Client: The target is a putative intracellular protease/amidase (putative glutaminase) from Mycoplasmopsis citelli, possibly just one domain of it: MKILVVLENRFNDIELTNPLSCLRRADEKLEIDYYHPSLKSIKSQYGLFEITNIKNLVNLDDYDLLFIPGGYAAQLLRSNEEALKLISTFKGPIAAICDAPNTLREHNLIDQNTPYSGYPSQWSEELRSLNYKPDYVTNLLKDKKLITARCADAGMQLGYELVEHFYGQKALEKVHLAMRTTK

The starting design is a 64-residue minibinder: MLSEEEVEEIIRKAAVRLFYEIRGALYELSAERNDGDDDGPYDPELLALYRRVRRRFRPFFRRR

Where do they meet?

Consultant: The complexes are computer models, so every structure and binding outcome here is a prediction, not a measurement. The binder uses two helices and the loop between them. Its Arg23, Leu26, Tyr27, Pro41, Leu47 and Tyr50 gather around the target's Trp123, while its Tyr20 rests against the target's Arg78 and His107. Salt bridges reach the target's Arg10, Glu81, Glu106, Glu125 and Glu126. Each trial is compared with the running best, initially this design.

Client: Give me a verdict on R17N: tighter, looser or the same predicted binding?

Consultant: The same. Arg17, on the binder's first helix, forms a salt bridge with the target's Glu81. Neutral asparagine still touches that glutamate but gives up the charge pairing. Meanwhile, the binder's loop gains polar contacts with the target's Arg10 and Tyr46 and leaves Tyr119. The bridge may be dispensable, or these shifts may compensate. The change is not kept.

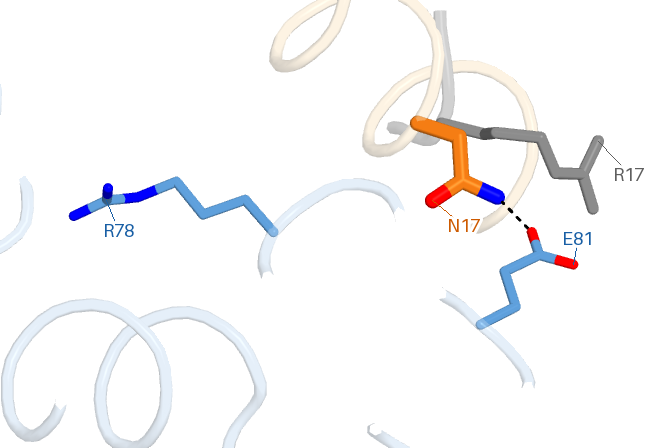
R17N beside the target's Arg78 and Glu81, with the old side chain gray, the new one orange and target residues blue. Here and below, any dashes link polar atoms that lie close in one sampled model; the text goes by what most predictions agree on, which may be fewer bonds.

Client: What is R17Q likely to do to binding?

Consultant: Likely nothing, so Arg17 stays. Glutamine is longer than asparagine but equally uncharged. Its placement is uncertain, though both results suggest that a positive charge opposite the target's Glu81 is optional.

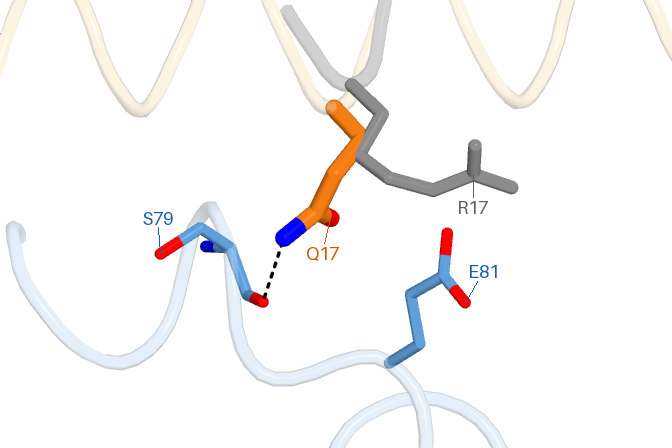
R17Q with the target's Ser79 and Glu81.

Client: If Y27F were made, would you expect a stronger or weaker binder?

Consultant: Neither; it is predicted to be comparable, and is not adopted. Tyr27, on the first helix, lies against the target's Tyr72, Gln75 and Trp123. Phenylalanine keeps the ring without the hydroxyl, which hints that the hydroxyl adds little, although the model gives no reliable picture of the new contacts.

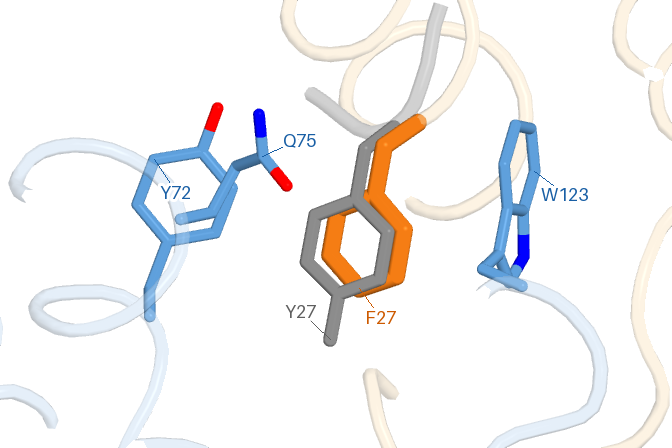
Y27F with the target's Tyr72, Gln75 and Trp123.

Client: Tell me whether L26Y together with D39Y affects how the binder binds.

Consultant: It doesn't appear to in the prediction, and neither is kept. Leu26, on the first helix, touches the target's Trp123, and Asp39, in the loop, touches its Tyr119. Tyrosines add aromatic bulk at both places, but their positions are unresolved and their separate effects unknown.

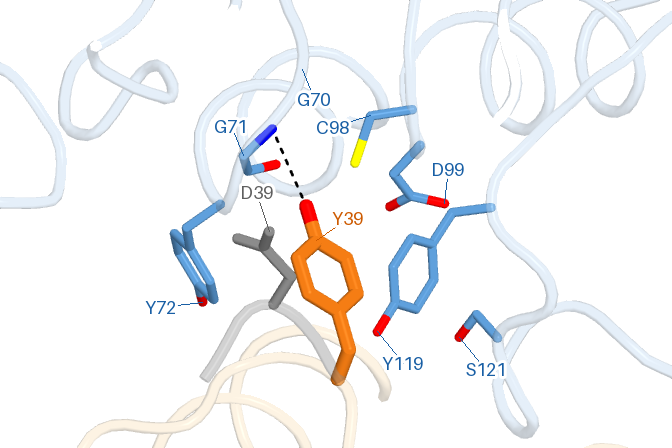
D39Y near the target's Gly71, Tyr72, Asp99 and Tyr119.

Client: Tell me what E28K with R64A does to affinity.

Consultant: The pair leaves predicted affinity unchanged and is dropped. Glu28, on the first helix, has a salt bridge to the target's Arg10 and a hydrogen bond to its Tyr72. Lysine reverses the charge and finds no lasting partner. At the binder's tail, Arg64 only grazes the target's Gln112, and alanine grazes Asn108. These contacts don't explain why losing Glu28's bonds has no apparent cost.

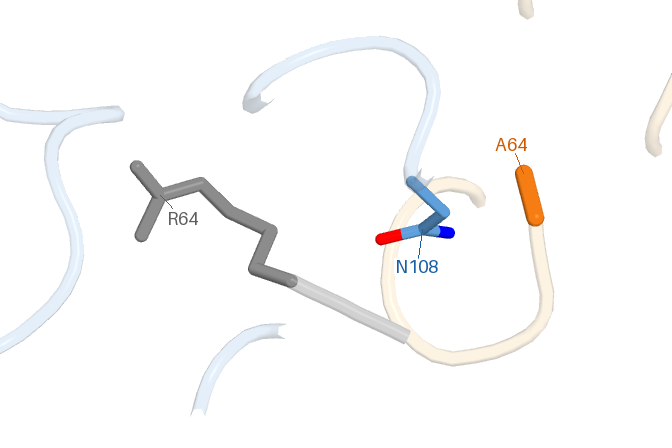
R64A near the target's Asn108, with the old binder overlaid on the new pose.

Client: And your verdict on E21A: tighter, looser or the same?

Consultant: The same, as modelled, so Glu21 remains. It sits on the first helix and just brushes the target's Ser79, so trimming it probably removes little. Where the alanine ends up is uncertain.

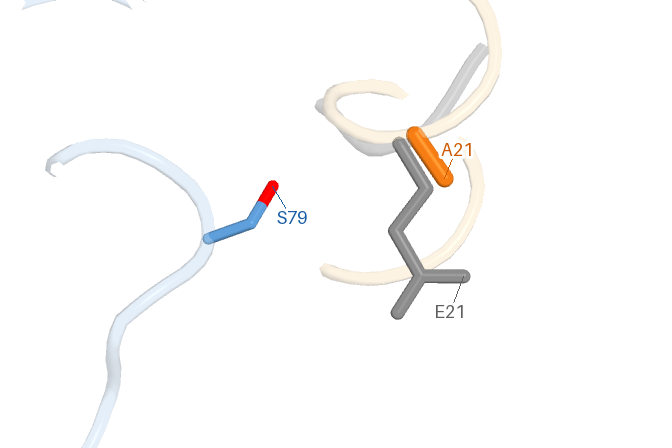
E21A with the target's Ser79.

Client: What is L46A likely to do to binding?

Consultant: Likely nothing, and the starting design remains the running best. Leu46, on the second helix, makes only glancing contact with the target's Trp123. The alanine version cannot be placed reliably, but the larger hydrophobic side chain seems unnecessary.

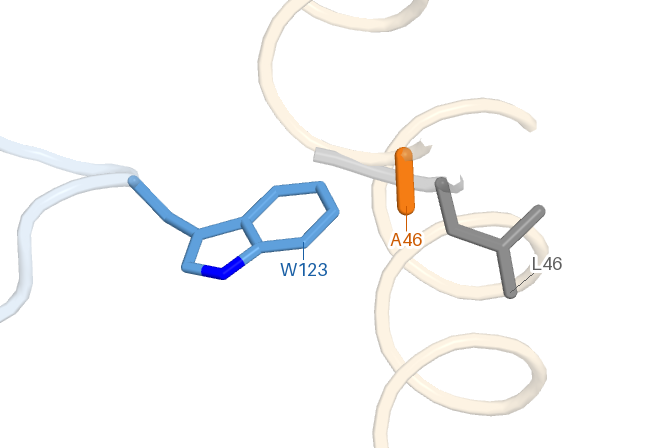
L46A with the target's Trp123.

Client: If Y20W and Y42E were made together, would the binder be stronger or weaker?

Consultant: Much stronger, by prediction, and both enter the running best. On the first helix, Tyr20 lies against the target's Arg78 and His107 and hydrogen-bonds to Glu106. Tryptophan's broader ring covers all three, and the hydrogen bond moves to His107. In the loop, Tyr42 has no settled contact, whereas Glu42 meets the target's Gln122 and hydrogen-bonds to Trp123. The binder's Asp38 also reaches the target's Tyr72, and its Arg54 gains a salt bridge to Glu125.

Wider ring coverage and a new loop attachment could each help, but neither change is tested alone, so the credit belongs to the pair.

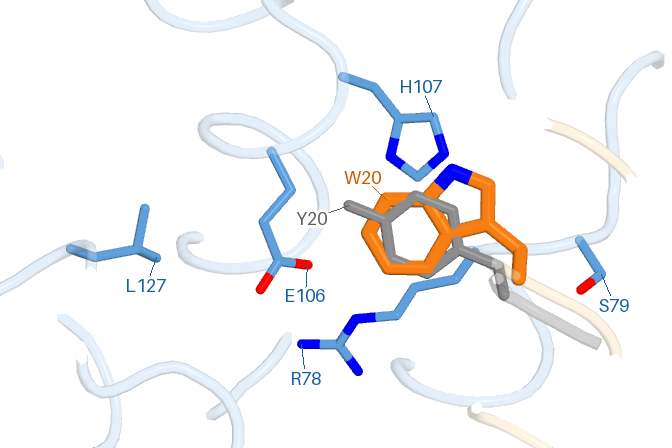
Y20W with the target's Arg78, Glu106 and His107.

Client: Tell me whether R23H affects binding.

Consultant: It seems to: predicted binding weakens sharply, so Arg23 stays. From the first helix, it hydrogen-bonds to the target's Gln75 and the backbone of Trp123, and lies against Trp123 and Arg78, despite the latter's like charge. Histidine retains the Gln75 bond and touches Trp123, but loses the backbone bond and the Arg78 contact. The binder's Asp38, Leu47 and Arg54 lose contacts too. Arginine's reach and hydrogen-bond donors probably hold this region together in a way the shorter histidine cannot.

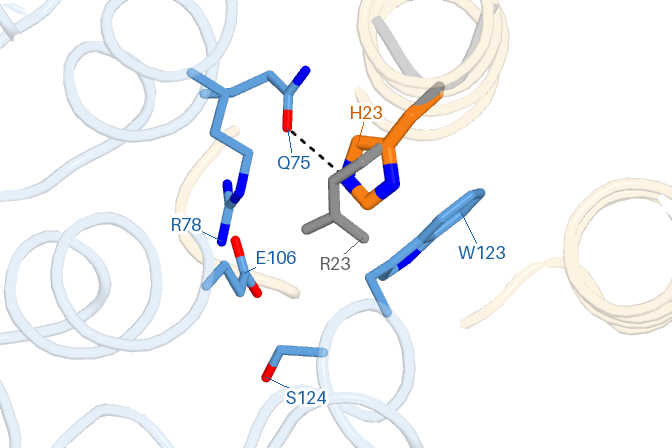
R23H with the target's Gln75, Arg78 and Trp123.

Client: What does P41Y do to affinity?

Consultant: It leaves computed affinity where it is, and is not kept. In the running best, the loop's Pro41 has no persistent contact, and tyrosine merely skims the target's Trp123. The binder's Glu42 switches its hydrogen bond from Trp123 to Gln122. The added ring seems to find little to grip.

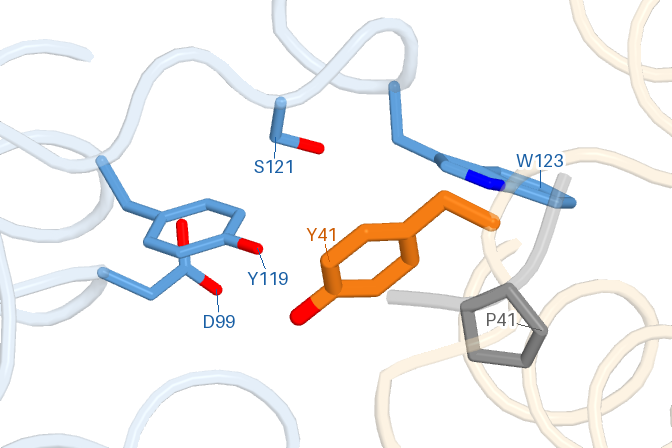
P41Y with the target's Tyr119, Ser121 and Trp123.

Client: Your verdict on E28Q with D39F: tighter, looser or the same?

Consultant: The same in the prediction, so neither carries forward. The binder's Gln28 hydrogen-bonds to the target's Arg10 and Tyr72, keeping glutamate's partners without its charge. The binder's Asp39 by now hydrogen-bonds to the target's Tyr46; phenylalanine trades that for packing against Gly71, Asp99 and Tyr119. The binder's Glu42 also swaps its hydrogen bond to Trp123 for simple contact. Gains and losses may cancel.

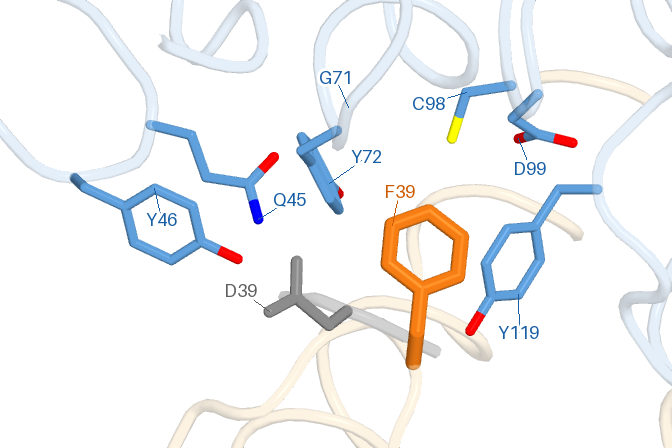
D39F with the target's Tyr46, Gly71, Asp99 and Tyr119.

Client: What is E28L likely to do to binding?

Consultant: Likely diminish it, so the binder keeps Glu28. Leucine touches the target's Tyr72 but can form neither the hydrogen bond to it nor the salt bridge to Arg10. Lost bonds may not be the whole explanation, since lysine also loses them without a predicted penalty. Perhaps this spot prefers a polar side chain to a greasy one, though lysine and glutamine are each tested only alongside another change.

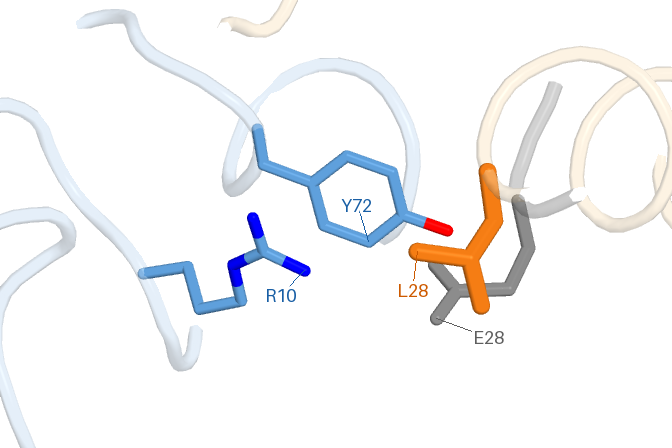
E28L with the target's Arg10 and Tyr72.

Client: If G40H were made, would you call the result stronger or weaker?

Consultant: Stronger, as modelled, and it becomes the running best. The loop's Gly40 has no side chain and no stable contact, while histidine sets a ring against the target's Tyr119. Nearby, the backbone of the binder's Asp37 hydrogen-bonds to the target's Gln45, and its Asp39 settles against Gln45 and Gly71. The binder's Asp38 leaves Tyr72, and its Glu42 loses the bond to Trp123. The ring contact and a less flexible loop plausibly outweigh those losses.

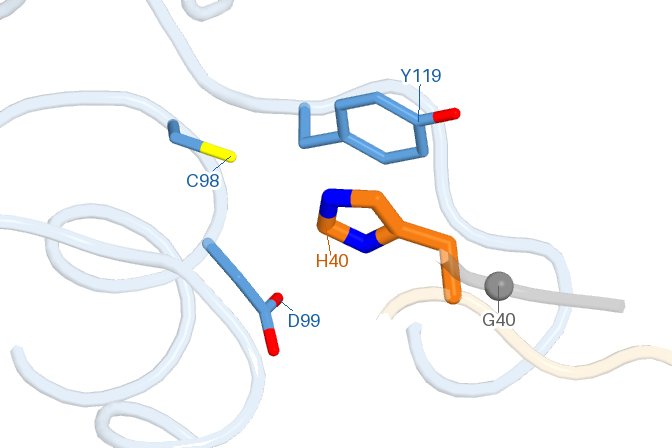
G40H with the target's Cys98, Asp99 and Tyr119.

Client: Tell me whether D39E affects binding.

Consultant: It seems to: predicted binding improves, and Glu39 joins the running best. The binder's Asp39 touches the target's Gln45, Gly71 and Tyr72 and hydrogen-bonds to Tyr46. Glutamate, one carbon longer, keeps that bond, adds another to Asn12, and packs against Asn12, Gln45, Tyr46 and Gly71, leaving Tyr72. The binder's Glu42 also gains hydrogen bonds to the target's Gln122, including its backbone.

Extra reach with a polar tip seems to suit this spot, despite bringing the charge near the target's acidic Glu15. Size alone may not suffice, since tyrosine and phenylalanine bring no gain in their paired trials on earlier designs.

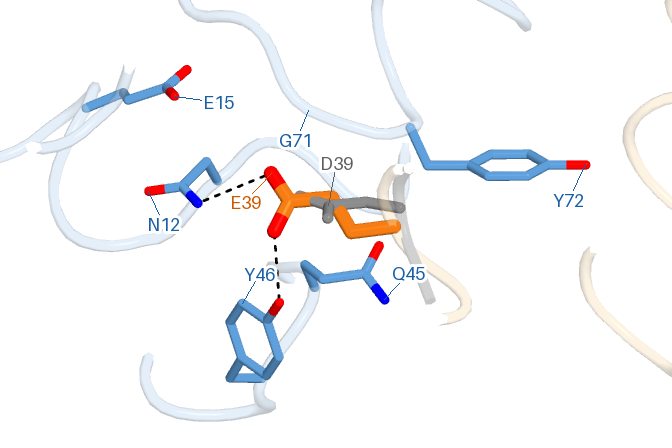
D39E with the target's Asn12, Glu15, Gln45, Tyr46 and Gly71.

Client: What does R54F do to affinity?

Consultant: It leaves predicted affinity unchanged, so Arg54 stays. From the second helix, arginine forms salt bridges with the target's Glu125 and Glu126. Phenylalanine instead rests against Glu126 and Leu127, and the binder's Trp20 and Phe61 also reach that leucine. The binder's Tyr50 gains a hydrogen bond to the target's Trp123 backbone, while its Arg23 loses one to Ser124. Hydrophobic packing apparently makes up for the lost charge pairing.

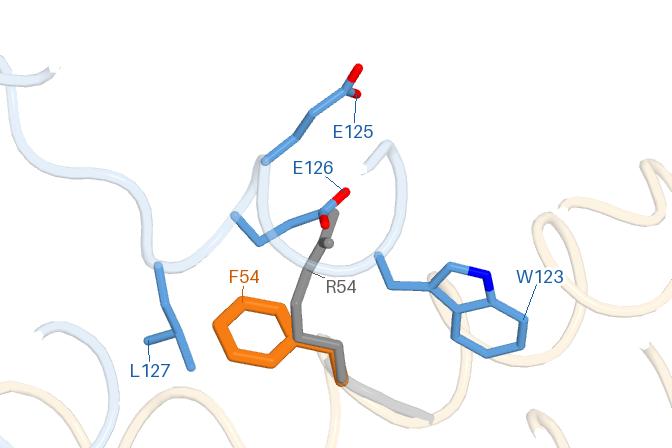
R54F with the target's Glu125, Glu126 and Leu127.

Client: Give me a verdict on Y50H: tighter, looser or the same?

Consultant: The same, as computed, and it is not adopted. Tyr50, on the second helix, leans on the target's Trp123. Histidine preserves that contact and adds a hydrogen bond to the tryptophan's backbone, perhaps offsetting its smaller ring.

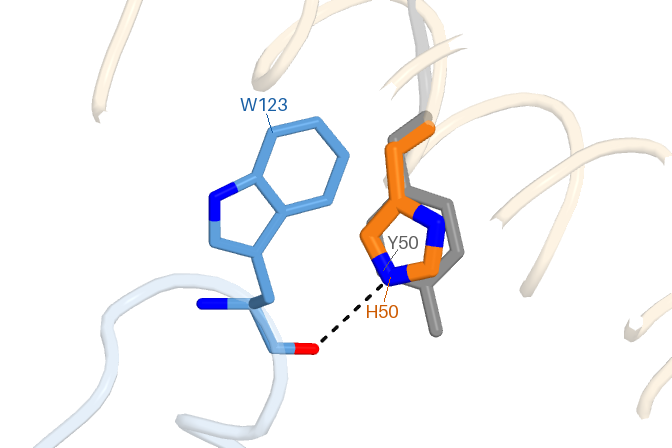
Y50H with the target's Trp123.

Client: Which design is best overall?

Consultant: The one carrying Y20W, D39E, G40H and Y42E. It is predicted to bind far better than the start, and its interface is modelled with confidence: MLSEEEVEEIIRKAAVRLFWEIRGALYELSAERNDGDDEHPEDPELLALYRRVRRRFRPFFRRR

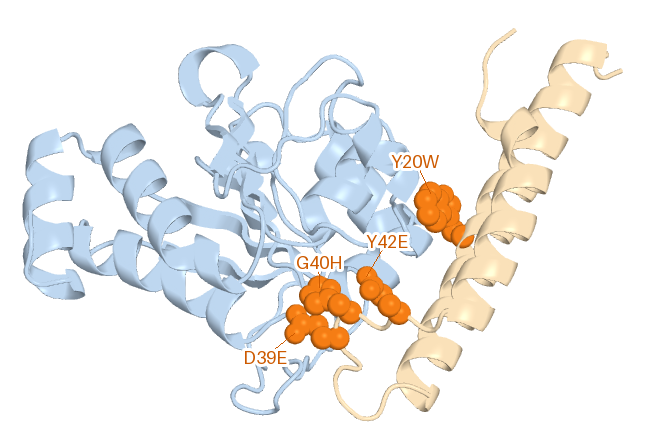
The final complex, with the target pale blue, the binder pale orange and side chains that differ from the start as orange spheres.

Client: So what does this target want from a binder?

Consultant: The predictions favor a long hydrogen-bond donor, arginine, at binder position 23, reaching the target's Gln75 and Trp123 backbone. The binder's Leu26, Tyr27, Leu47 and Tyr50 supply packing around that tryptophan, and alternative rings are tolerated at 27 and 50. The models also favor tryptophan at 20, against the target's Arg78, Glu106 and His107, together with glutamate at 42, beside its Gln122. In the binder's loop, they prefer glutamate at 39, reaching the target's Asn12 and Tyr46, and histidine at 40, against its Tyr119.

They argue against histidine at binder position 23 and leucine at 28, where a polar side chain seems safer. The salt bridges from 17 and 54 look replaceable, and extra aromatic bulk at 39 or 41 shows no predicted benefit in the designs tried.